# Side-chain swaps in a minibinder against SecB

The target was the protein-export protein SecB from Pseudomonas putida: MTDQQTNGAAAEDNSPQFSLQRIYVRDLSFEAPKSPQIFRQTWEPSVALDLNTKQKSLEGDFHEVVLTLSVTVKNGDEVAFIAEVQQAGIFLIANLDAPSMSHTLGAFCPNILFPYAREALDSLVTRGSFPALMLSPVNFDALYAQEMQRMQEAGEAPTVQ

The starting design was a 63-residue minibinder: DLERLSLEELRREFNREMQEAYAEFLRESPDPEEFSRFMEAMRRAYEAFEAFLERLRRERAAQ

The predicted pose of the binder on its target:
């Protein structure tokens, strides 16, 4: 009788999994409403950056995370350009508890996407004949923590799997 | 060989290494403070990597 059934392999298969499956741009937009006249002005830019992330569960353990970078650059009182990038990735994420899943989708995935989004944004900007923005790294963990604190203070429950 | 890889390939390889480190980190069931410390270390690693890529870009353009 050799019917000792062990689930050692199954237990090993229940380890956390995380991998980027595909990375792609969903949308690129650029508008320069004051060109060409803006090029005759002294360049004294101010930059407004807006960041947004969205997550969507797909089939199985796959998730789409979309990082949207939206930038408005003014020269003095005039809008020189507006640029937006929707940078996306498909991630395989399995065997995480709810807090770890929330942190992964809300902070770690956007952190992976940001260098790609920054490069795409700078490509748009330089094609408009404006200086590249060269955005500094974003602290996505801090942004995530701020959002979790806001939800707690508002009495909202964190997203749970 | 770094001289044979494109900047895109180098970033892909770096991301793969970071993904592996993250998966291993998650196996320890980290608490929020451990997440914060791990993400800070990762941010520093990304910053150092991006600086390396920029140096390499300049070196290749000078060739």
């Amino acid at each position: 009788m050799t019917d000792q059934q062990t689930n050692g392999a199954a237990a090993e298969d229940n380890s956390p999994q995380f991998s980027l499956q595909r990375i792609y741009v969903r949308d690129l937009s650029f508008e320069a409403p004051k060109s060409p006249q803006i090029f005759r002005q002294t360049w004294e830019p101010s930059v407004a950056l807006d960041l947004n992330t969205k997550q969507k569960s797909l089939e199985g353990d796959f998730h789409e995370v979309v990082l949207t970078l939206s930038v408005t650059v003014k020269n003095g009182d005039e809008v020189a350009f507006i640029a937006e990038v929707q940078q996306a990735g498909i991630f395989l994420i399995a065997n995480l508890d709810a807090p770890s899943m929330s942190h992964t989708l809300g902070a770690f995935c956007p952190n992976i996407l940001f260098p790609y989004a920054r490069e795409a944004l700078d490509s748009l900007v330089t094609r408009g004949s404006f200086p590249a923005l060269m955005l500094s790294p974003v602290n996505f963990d801090a942004l995530y923590a701020q959002e979790m604190q806001r939800m707690q203070e508002a009495g909202e429950a964190p997203t749970v799997q | 060989d770094l001289e044979r890889l494109s900047l895109e390939e180098l970033r892909r390889e770096f991301n793969r290494e970071m993904q592996e480190a993250y998966a291993e980190f998650l196996r320890e069931s980290p608490d929020p403070e451990e997440f914060s410390r791990f993400m800070e270390a990762m941010r520093r690693a990304y910053e150092a990597f991006e600086a390396f890529l920029e140096r390499l870009r300049r070196e290749r353009a000078a060739q």

The site on SecB included a loop and strand running from Ser15 to Leu20, a helical surface from Ser100 to Arg118, and a patch around Asn139 and Asp141. Helix 1 of the binder lay against the target's Pro16, Phe18 and Leu20 and also reached Thr104, Phe108 and Tyr116. Helix 2 followed the target's helical surface past His103, Phe108 and Asn111 to Arg118.

All structures and binding outcomes here were predicted by computer, and none was measured. Each trial made one swap in the best design so far, called the parent, and was judged against it.

## Trial 1: Q19S

Set against the parent, Q19S was a weaker predicted binder. The binder's Gln19, in helix 1, had rested on SecB's Phe18 and Leu20 and hydrogen-bonded to the Leu20 backbone. The variant could not be placed reliably, perhaps because serine was too short to reach that strand.

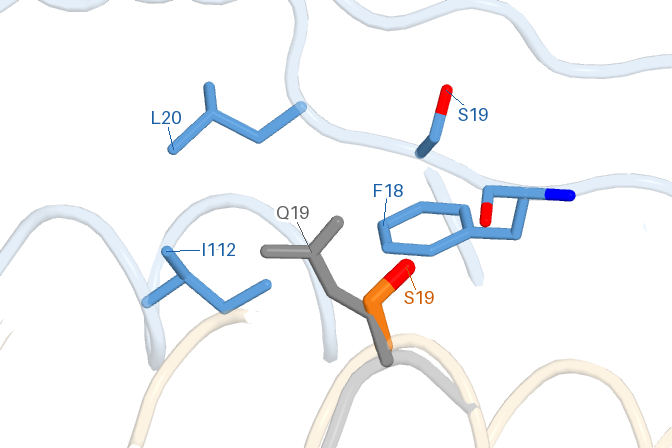
Q19S laid onto the parent's pose, with the old side chain gray, the new one orange, and target residues Phe18, Ser19, Leu20 and Ile112 blue. Only one of the repeated predictions is pictured each time, with dashes for its possible hydrogen bonds; the text follows the consensus of the predictions, so the two can differ.

## Trial 2: Q19E

The Q19E variant was predicted to bind better. Glutamate kept glutamine's contacts with SecB's Phe18 and Leu20, including the backbone hydrogen bond, and added one with its Ser19. The two side chains are nearly the same size, so the swap probably preserved the reach while offering a stronger hydrogen-bond acceptor. This variant became the parent.

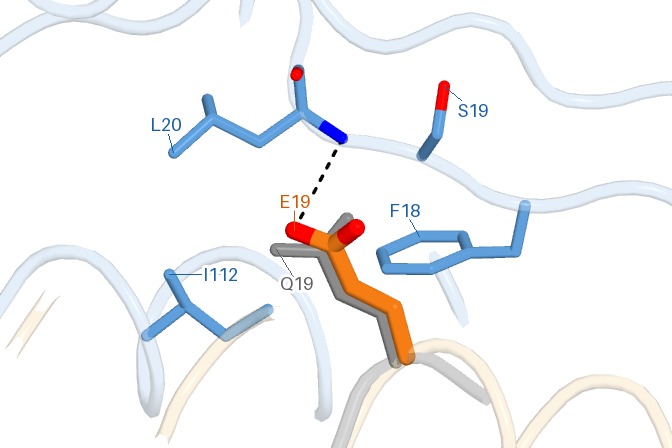
Q19E beside the target's Phe18, Ser19, Leu20 and Ile112.

## Trial 3: F38I

Introducing F38I compromised the predicted affinity. The binder's Phe38, in helix 2, had only grazed SecB's Phe108, and isoleucine made no lasting target contact. Elsewhere, the binder's Arg27 and Phe35 lost touch with SecB's Ser15 and Ser100, respectively, and its Arg43 lost a hydrogen bond to SecB's Asn139. These scattered losses suggested that the ring had helped position the binder's helices.

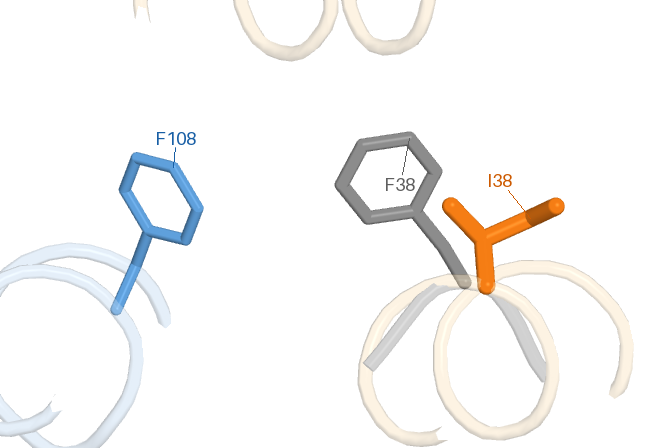
F38I beside the target's Phe108.

## Trial 4: Y22H

Compared with the parent, Y22H was a far weaker binder in the prediction. The binder's Tyr22, in helix 1, had nestled against SecB's Phe18, Thr104 and Phe108 and hydrogen-bonded to Thr104. No dependable pose emerged with histidine, whose smaller, more polar ring probably could not both cover the phenylalanines and reach the threonine.

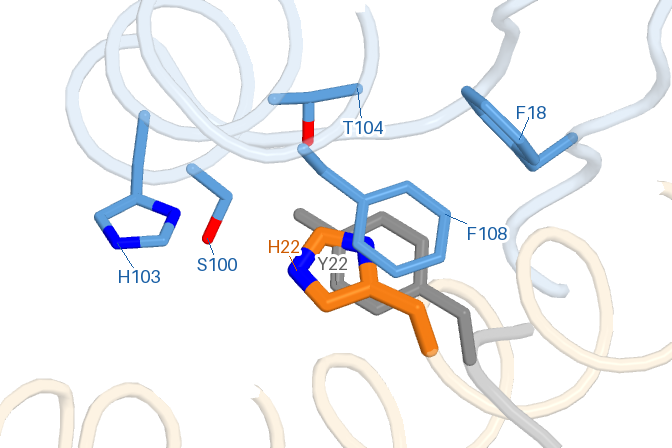
Y22H overlaid on the parent's pose, near the target's Phe18, Thr104 and Phe108.

## Trial 5: E50S

The E50S variant was computed to bind far worse. The binder's Glu50, in helix 2, had formed a salt bridge with SecB's Arg118. Serine has neither the charge nor the length for that pairing, which may explain why the variant's placement became uncertain.

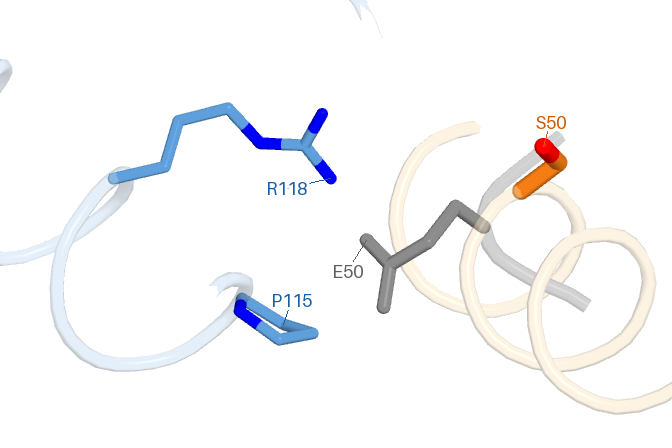
E50S overlaid on the parent's pose, near the target's Pro115 and Arg118.

## Trial 6: Y22P

With Y22P, the modelled affinity was severely compromised, and no trustworthy complex resulted. Proline removed the ring that had met SecB's Phe18 and Phe108, along with the hydroxyl suited to its Thr104. Lacking a backbone amide hydrogen, it may also have distorted helix 1.

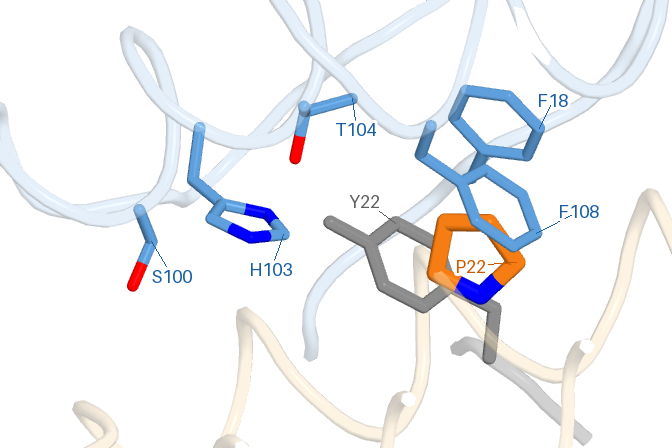
Y22P laid onto the parent's pose, among the target's Phe18, Thr104 and Phe108.

## Trial 7: R27Y

Relative to the parent, R27Y was a much weaker predicted binder. The binder's Arg27, in helix 1, had lain against Ser15 and Pro16 in a SecB loop. The variant had no well-defined pose. A rigid ring may have been unable to follow the loop as the long, flexible arginine had.

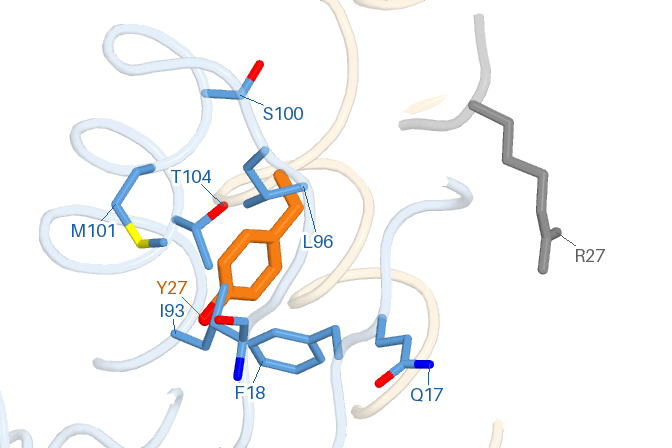
R27Y overlaid on the parent's pose, with target residues including Gln17, Phe18 and Leu96.

## Trial 8: F35M

The F35M variant was predicted to bind about as well as the parent. The binder's Phe35, in helix 2, had leaned on SecB's Ser100 and His103, and methionine retained the His103 contact. A sizeable, flexible hydrophobic chain apparently stood in for the ring, but the swap was not carried forward.

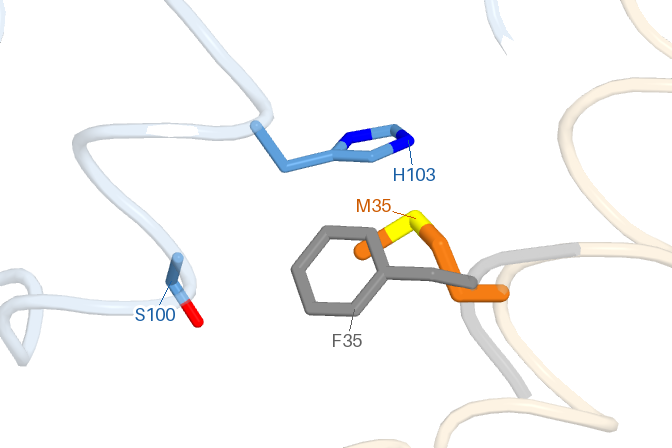
F35M beside the target's Ser100 and His103.

## Trial 9: Y22N

Introducing Y22N sharply reduced the computed affinity and left the binding arrangement unresolved. Asparagine can form hydrogen bonds, but it is short and polar. It probably could not replace tyrosine's broad contact with SecB's Phe18 and Phe108.

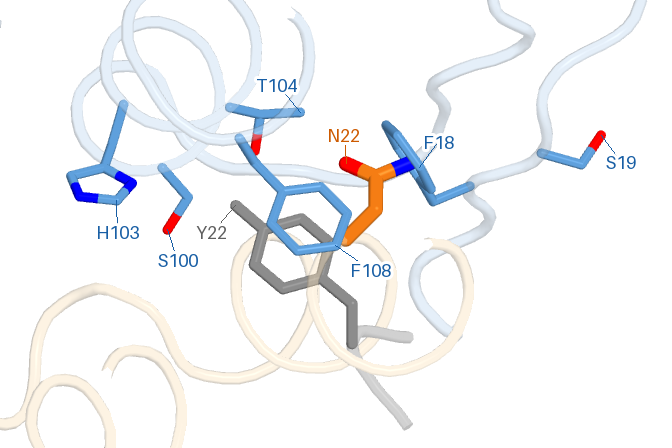
Y22N laid onto the parent's pose, near the target's Phe18, Thr104 and Phe108.

## Trial 10: R27I

Set against the parent, R27I was predicted to be a far weaker binder. Isoleucine might seem a reasonable partner for SecB's nonpolar Pro16, which arginine had touched, yet no reliable pose was found. Hydrophobicity alone seemed a poor substitute for arginine's reach or charge.

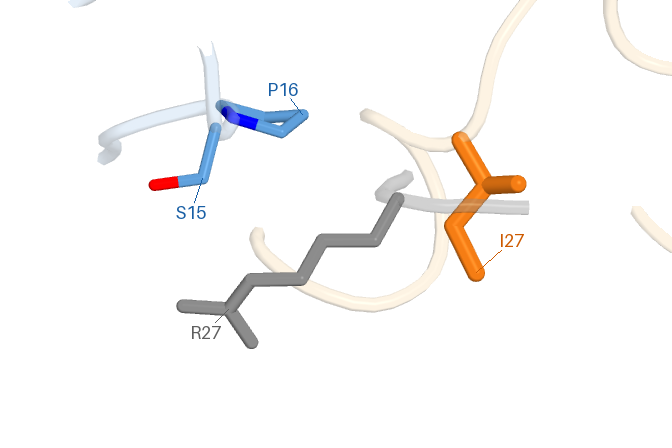
R27I overlaid on the parent's pose, beside the target's Ser15 and Pro16.

## Trial 11: F35A

The F35A variant was expected to bind much worse, and its position on the target was uncertain. Alanine's methyl group probably left empty the space the ring had filled against SecB's Ser100 and His103. Together with the methionine result, this suggested that bulk mattered more here than aromaticity.

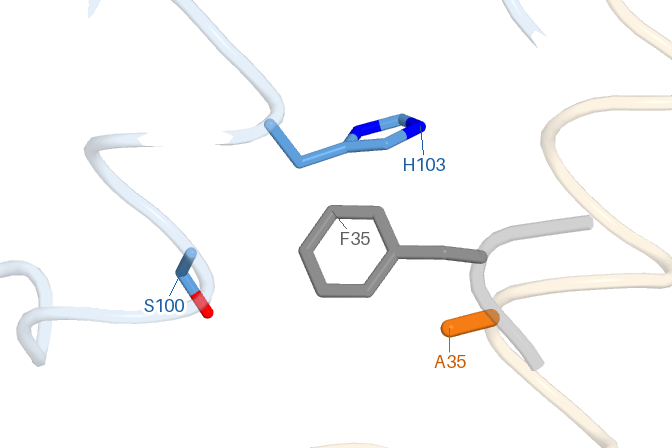
F35A beside the target's Ser100 and His103.

## Trial 12: Y46D

In this parent, Y46D severely compromised the predicted affinity. The binder's Tyr46, in helix 2, had only brushed SecB's Asn111 and Ile112, and the aspartate variant could not be positioned with confidence. Such light contacts did not explain so large a loss.

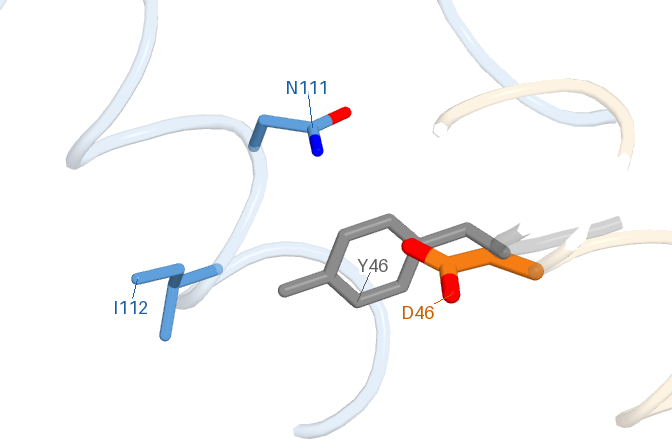
Y46D laid onto the parent's pose, near the target's Asn111 and Ile112.

## Trial 13: R27V

Compared with the parent, R27V was a far weaker modelled binder, with no settled pose. Valine is short and branched, and probably fell short of SecB's Ser15 and Pro16. Like tyrosine and isoleucine, it gave up both arginine's flexibility and its charge, so the two effects could not be separated.

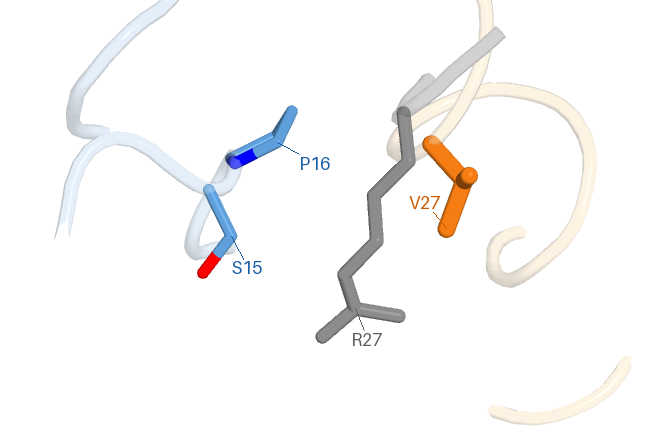
R27V overlaid on the parent's pose, beside the target's Ser15 and Pro16.

## Trial 14: E19L

The E19L variant was predicted to bind far worse. The binder's Glu19 had lain along SecB's Phe18, Ser19 and Leu20, whereas leucine yielded no dependable complex. Its side chain cannot hydrogen-bond to the target's Leu20 backbone. Read alongside serine, it suggested a need for both length and a polar tip.

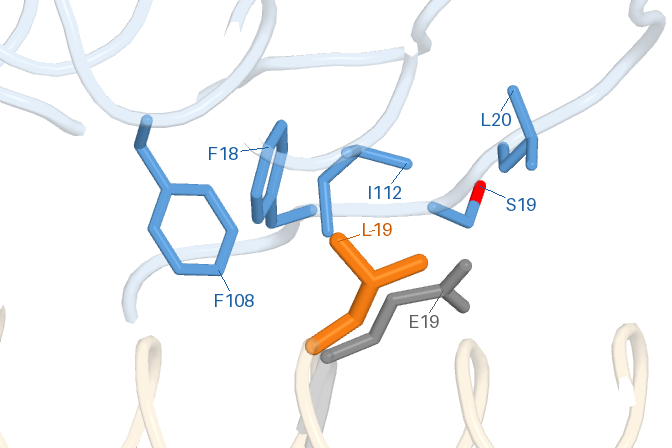
E19L with target residues including Phe18, Ser19 and Leu20.

## Trial 15: M18R

Introducing M18R greatly lowered the expected affinity. The binder's Met18, in helix 1, had made only glancing contact with SecB's Phe108, and the variant's pose was unclear. Arginine may have forced a charge into hydrophobic surroundings, though the contacts alone did not establish this.

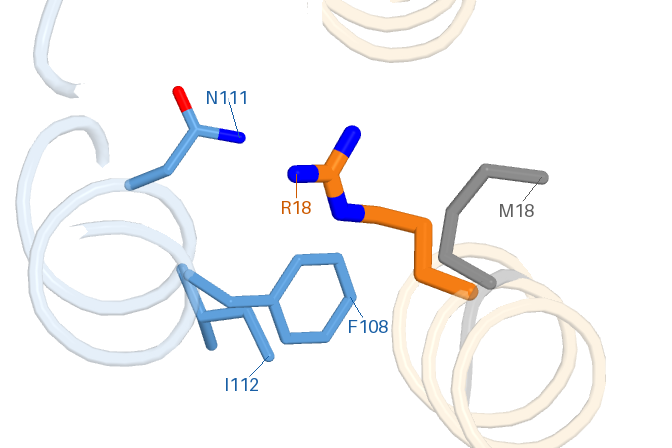
M18R laid onto the parent's pose, near the target's Phe108, Asn111 and Ile112.

## Trial 16: A23V

Set against the parent, A23V was a stronger predicted binder. The binder's Ala23, in helix 1, had scarcely reached SecB's Pro16 and Phe18, while valine sat against the Phe18 ring. The added hydrophobic contact apparently outweighed losses elsewhere, as the binder's Arg27 left SecB's Ser15 and the binder's Met39 left SecB's His103. The new parent carried Q19E and A23V.

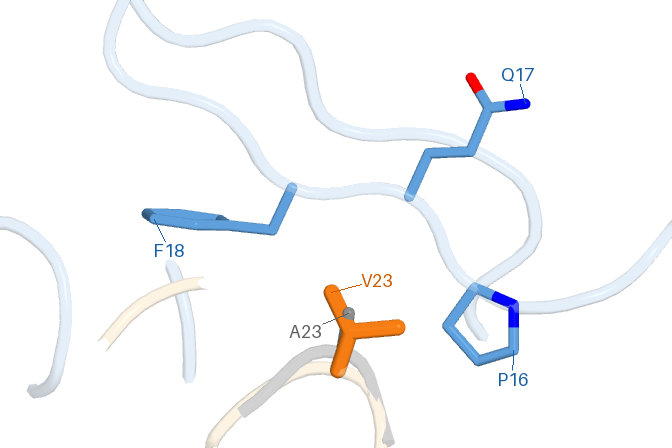
A23V beside the target's Pro16, Gln17 and Phe18.

## Trial 17: Y22P

Made in the new parent, the Y22P variant was again computed to bind far worse, and again lacked a reliable pose. The neighbouring valine apparently could not make up for losing tyrosine's hold on SecB's Phe18, Thr104 and Phe108, or for proline's likely strain on the helix.

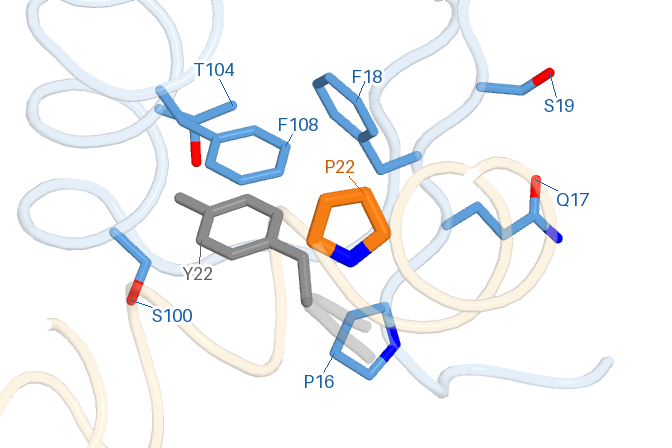
Y22P overlaid on the parent's pose, with target residues including Phe18, Thr104 and Phe108.

## Trial 18: E47W

With E47W, the predicted affinity was compromised. The binder's Glu47, in helix 2, had rested on SecB's Pro137, and tryptophan did the same, so the contacts did not explain the decline. Losing a negative charge near the target's Arg118 was one possible cause.

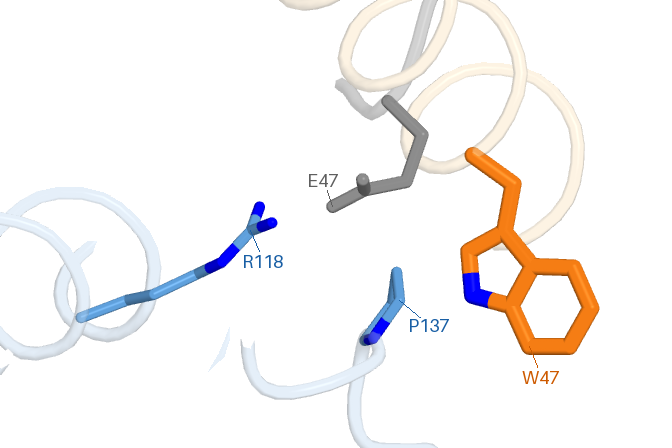
E47W beside the target's Arg118 and Pro137.

## Trial 19: Y46D

Set against the current parent, Y46D was a far stronger predicted binder, and it was kept. Here the binder's Tyr46 had rested on SecB's Pro115, and aspartate instead hydrogen-bonded to SecB's Asn111, whose amide is a natural partner for a carboxylate.

The wider interface shifted too. The binder's Arg11 gained contact with SecB's Pro115 but came near the like charge of its Arg118. The binder's Tyr22 gained a hydrogen bond to SecB's His103 and left its Phe18. The binder's Glu19 lost its hydrogen bond to the target's Leu20 backbone, and the binder's Met42 parted from the target's Asn111.

The same swap had fared far worse in trial 12, whose parent differed only in lacking A23V. Valine may have steadied an arrangement in which aspartate could find its partner, although the contacts did not fully explain the reversal.

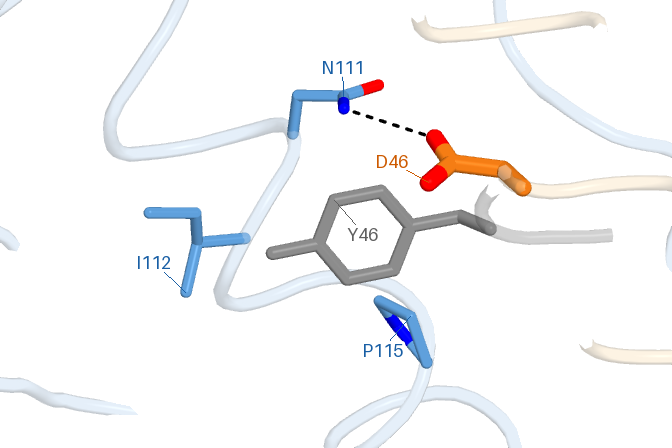
Y46D beside the target's Asn111, Ile112 and Pro115.

## The resulting design

The best design overall carried Q19E, A23V and Y46D: DLERLSLEELRREFNREMEEAYVEFLRESPDPEEFSRFMEAMRRADEAFEAFLERLRRERAAQ

Its interface was modelled with confidence, and it was predicted to bind far better than the starting design.

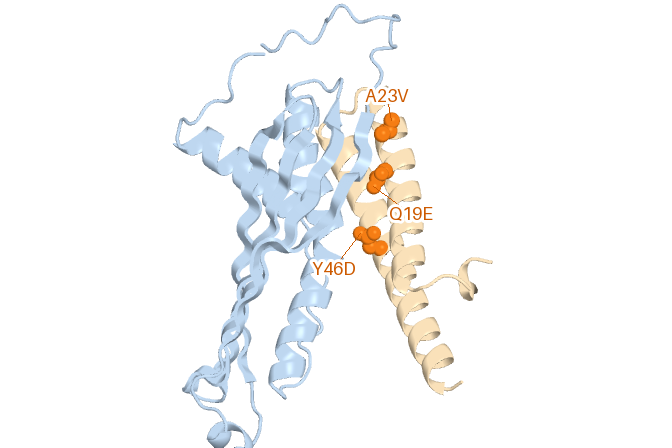
The whole final complex, with SecB pale blue, the binder pale orange, and the side chains changed by Q19E, A23V and Y46D as orange spheres.

## What SecB wants from a binder

On binder helix 1, the predictions favored a long polar side chain at position 19, glutamate above glutamine, and valine at 23, both against SecB's Phe18. They favored tyrosine at 22, combining ring contact with the target's Phe108 and hydrogen bonds to its Thr104 and His103, and arginine at 27 beside its Pro16.

On helix 2, they favored phenylalanine or methionine at 35 against SecB's His103, phenylalanine over isoleucine at 38, and glutamate at 50 to pair with SecB's Arg118. Aspartate at 46, bonded to the target's Asn111, was favored only with the binder's Val23 present.

The predictions argued against shrinking binder position 19 or 50 to serine or position 35 to alanine, and against replacing its Tyr22 with a smaller residue. They also disfavored leucine at 19, aromatic or branched hydrophobic side chains at 27, arginine at 18 and tryptophan at 47.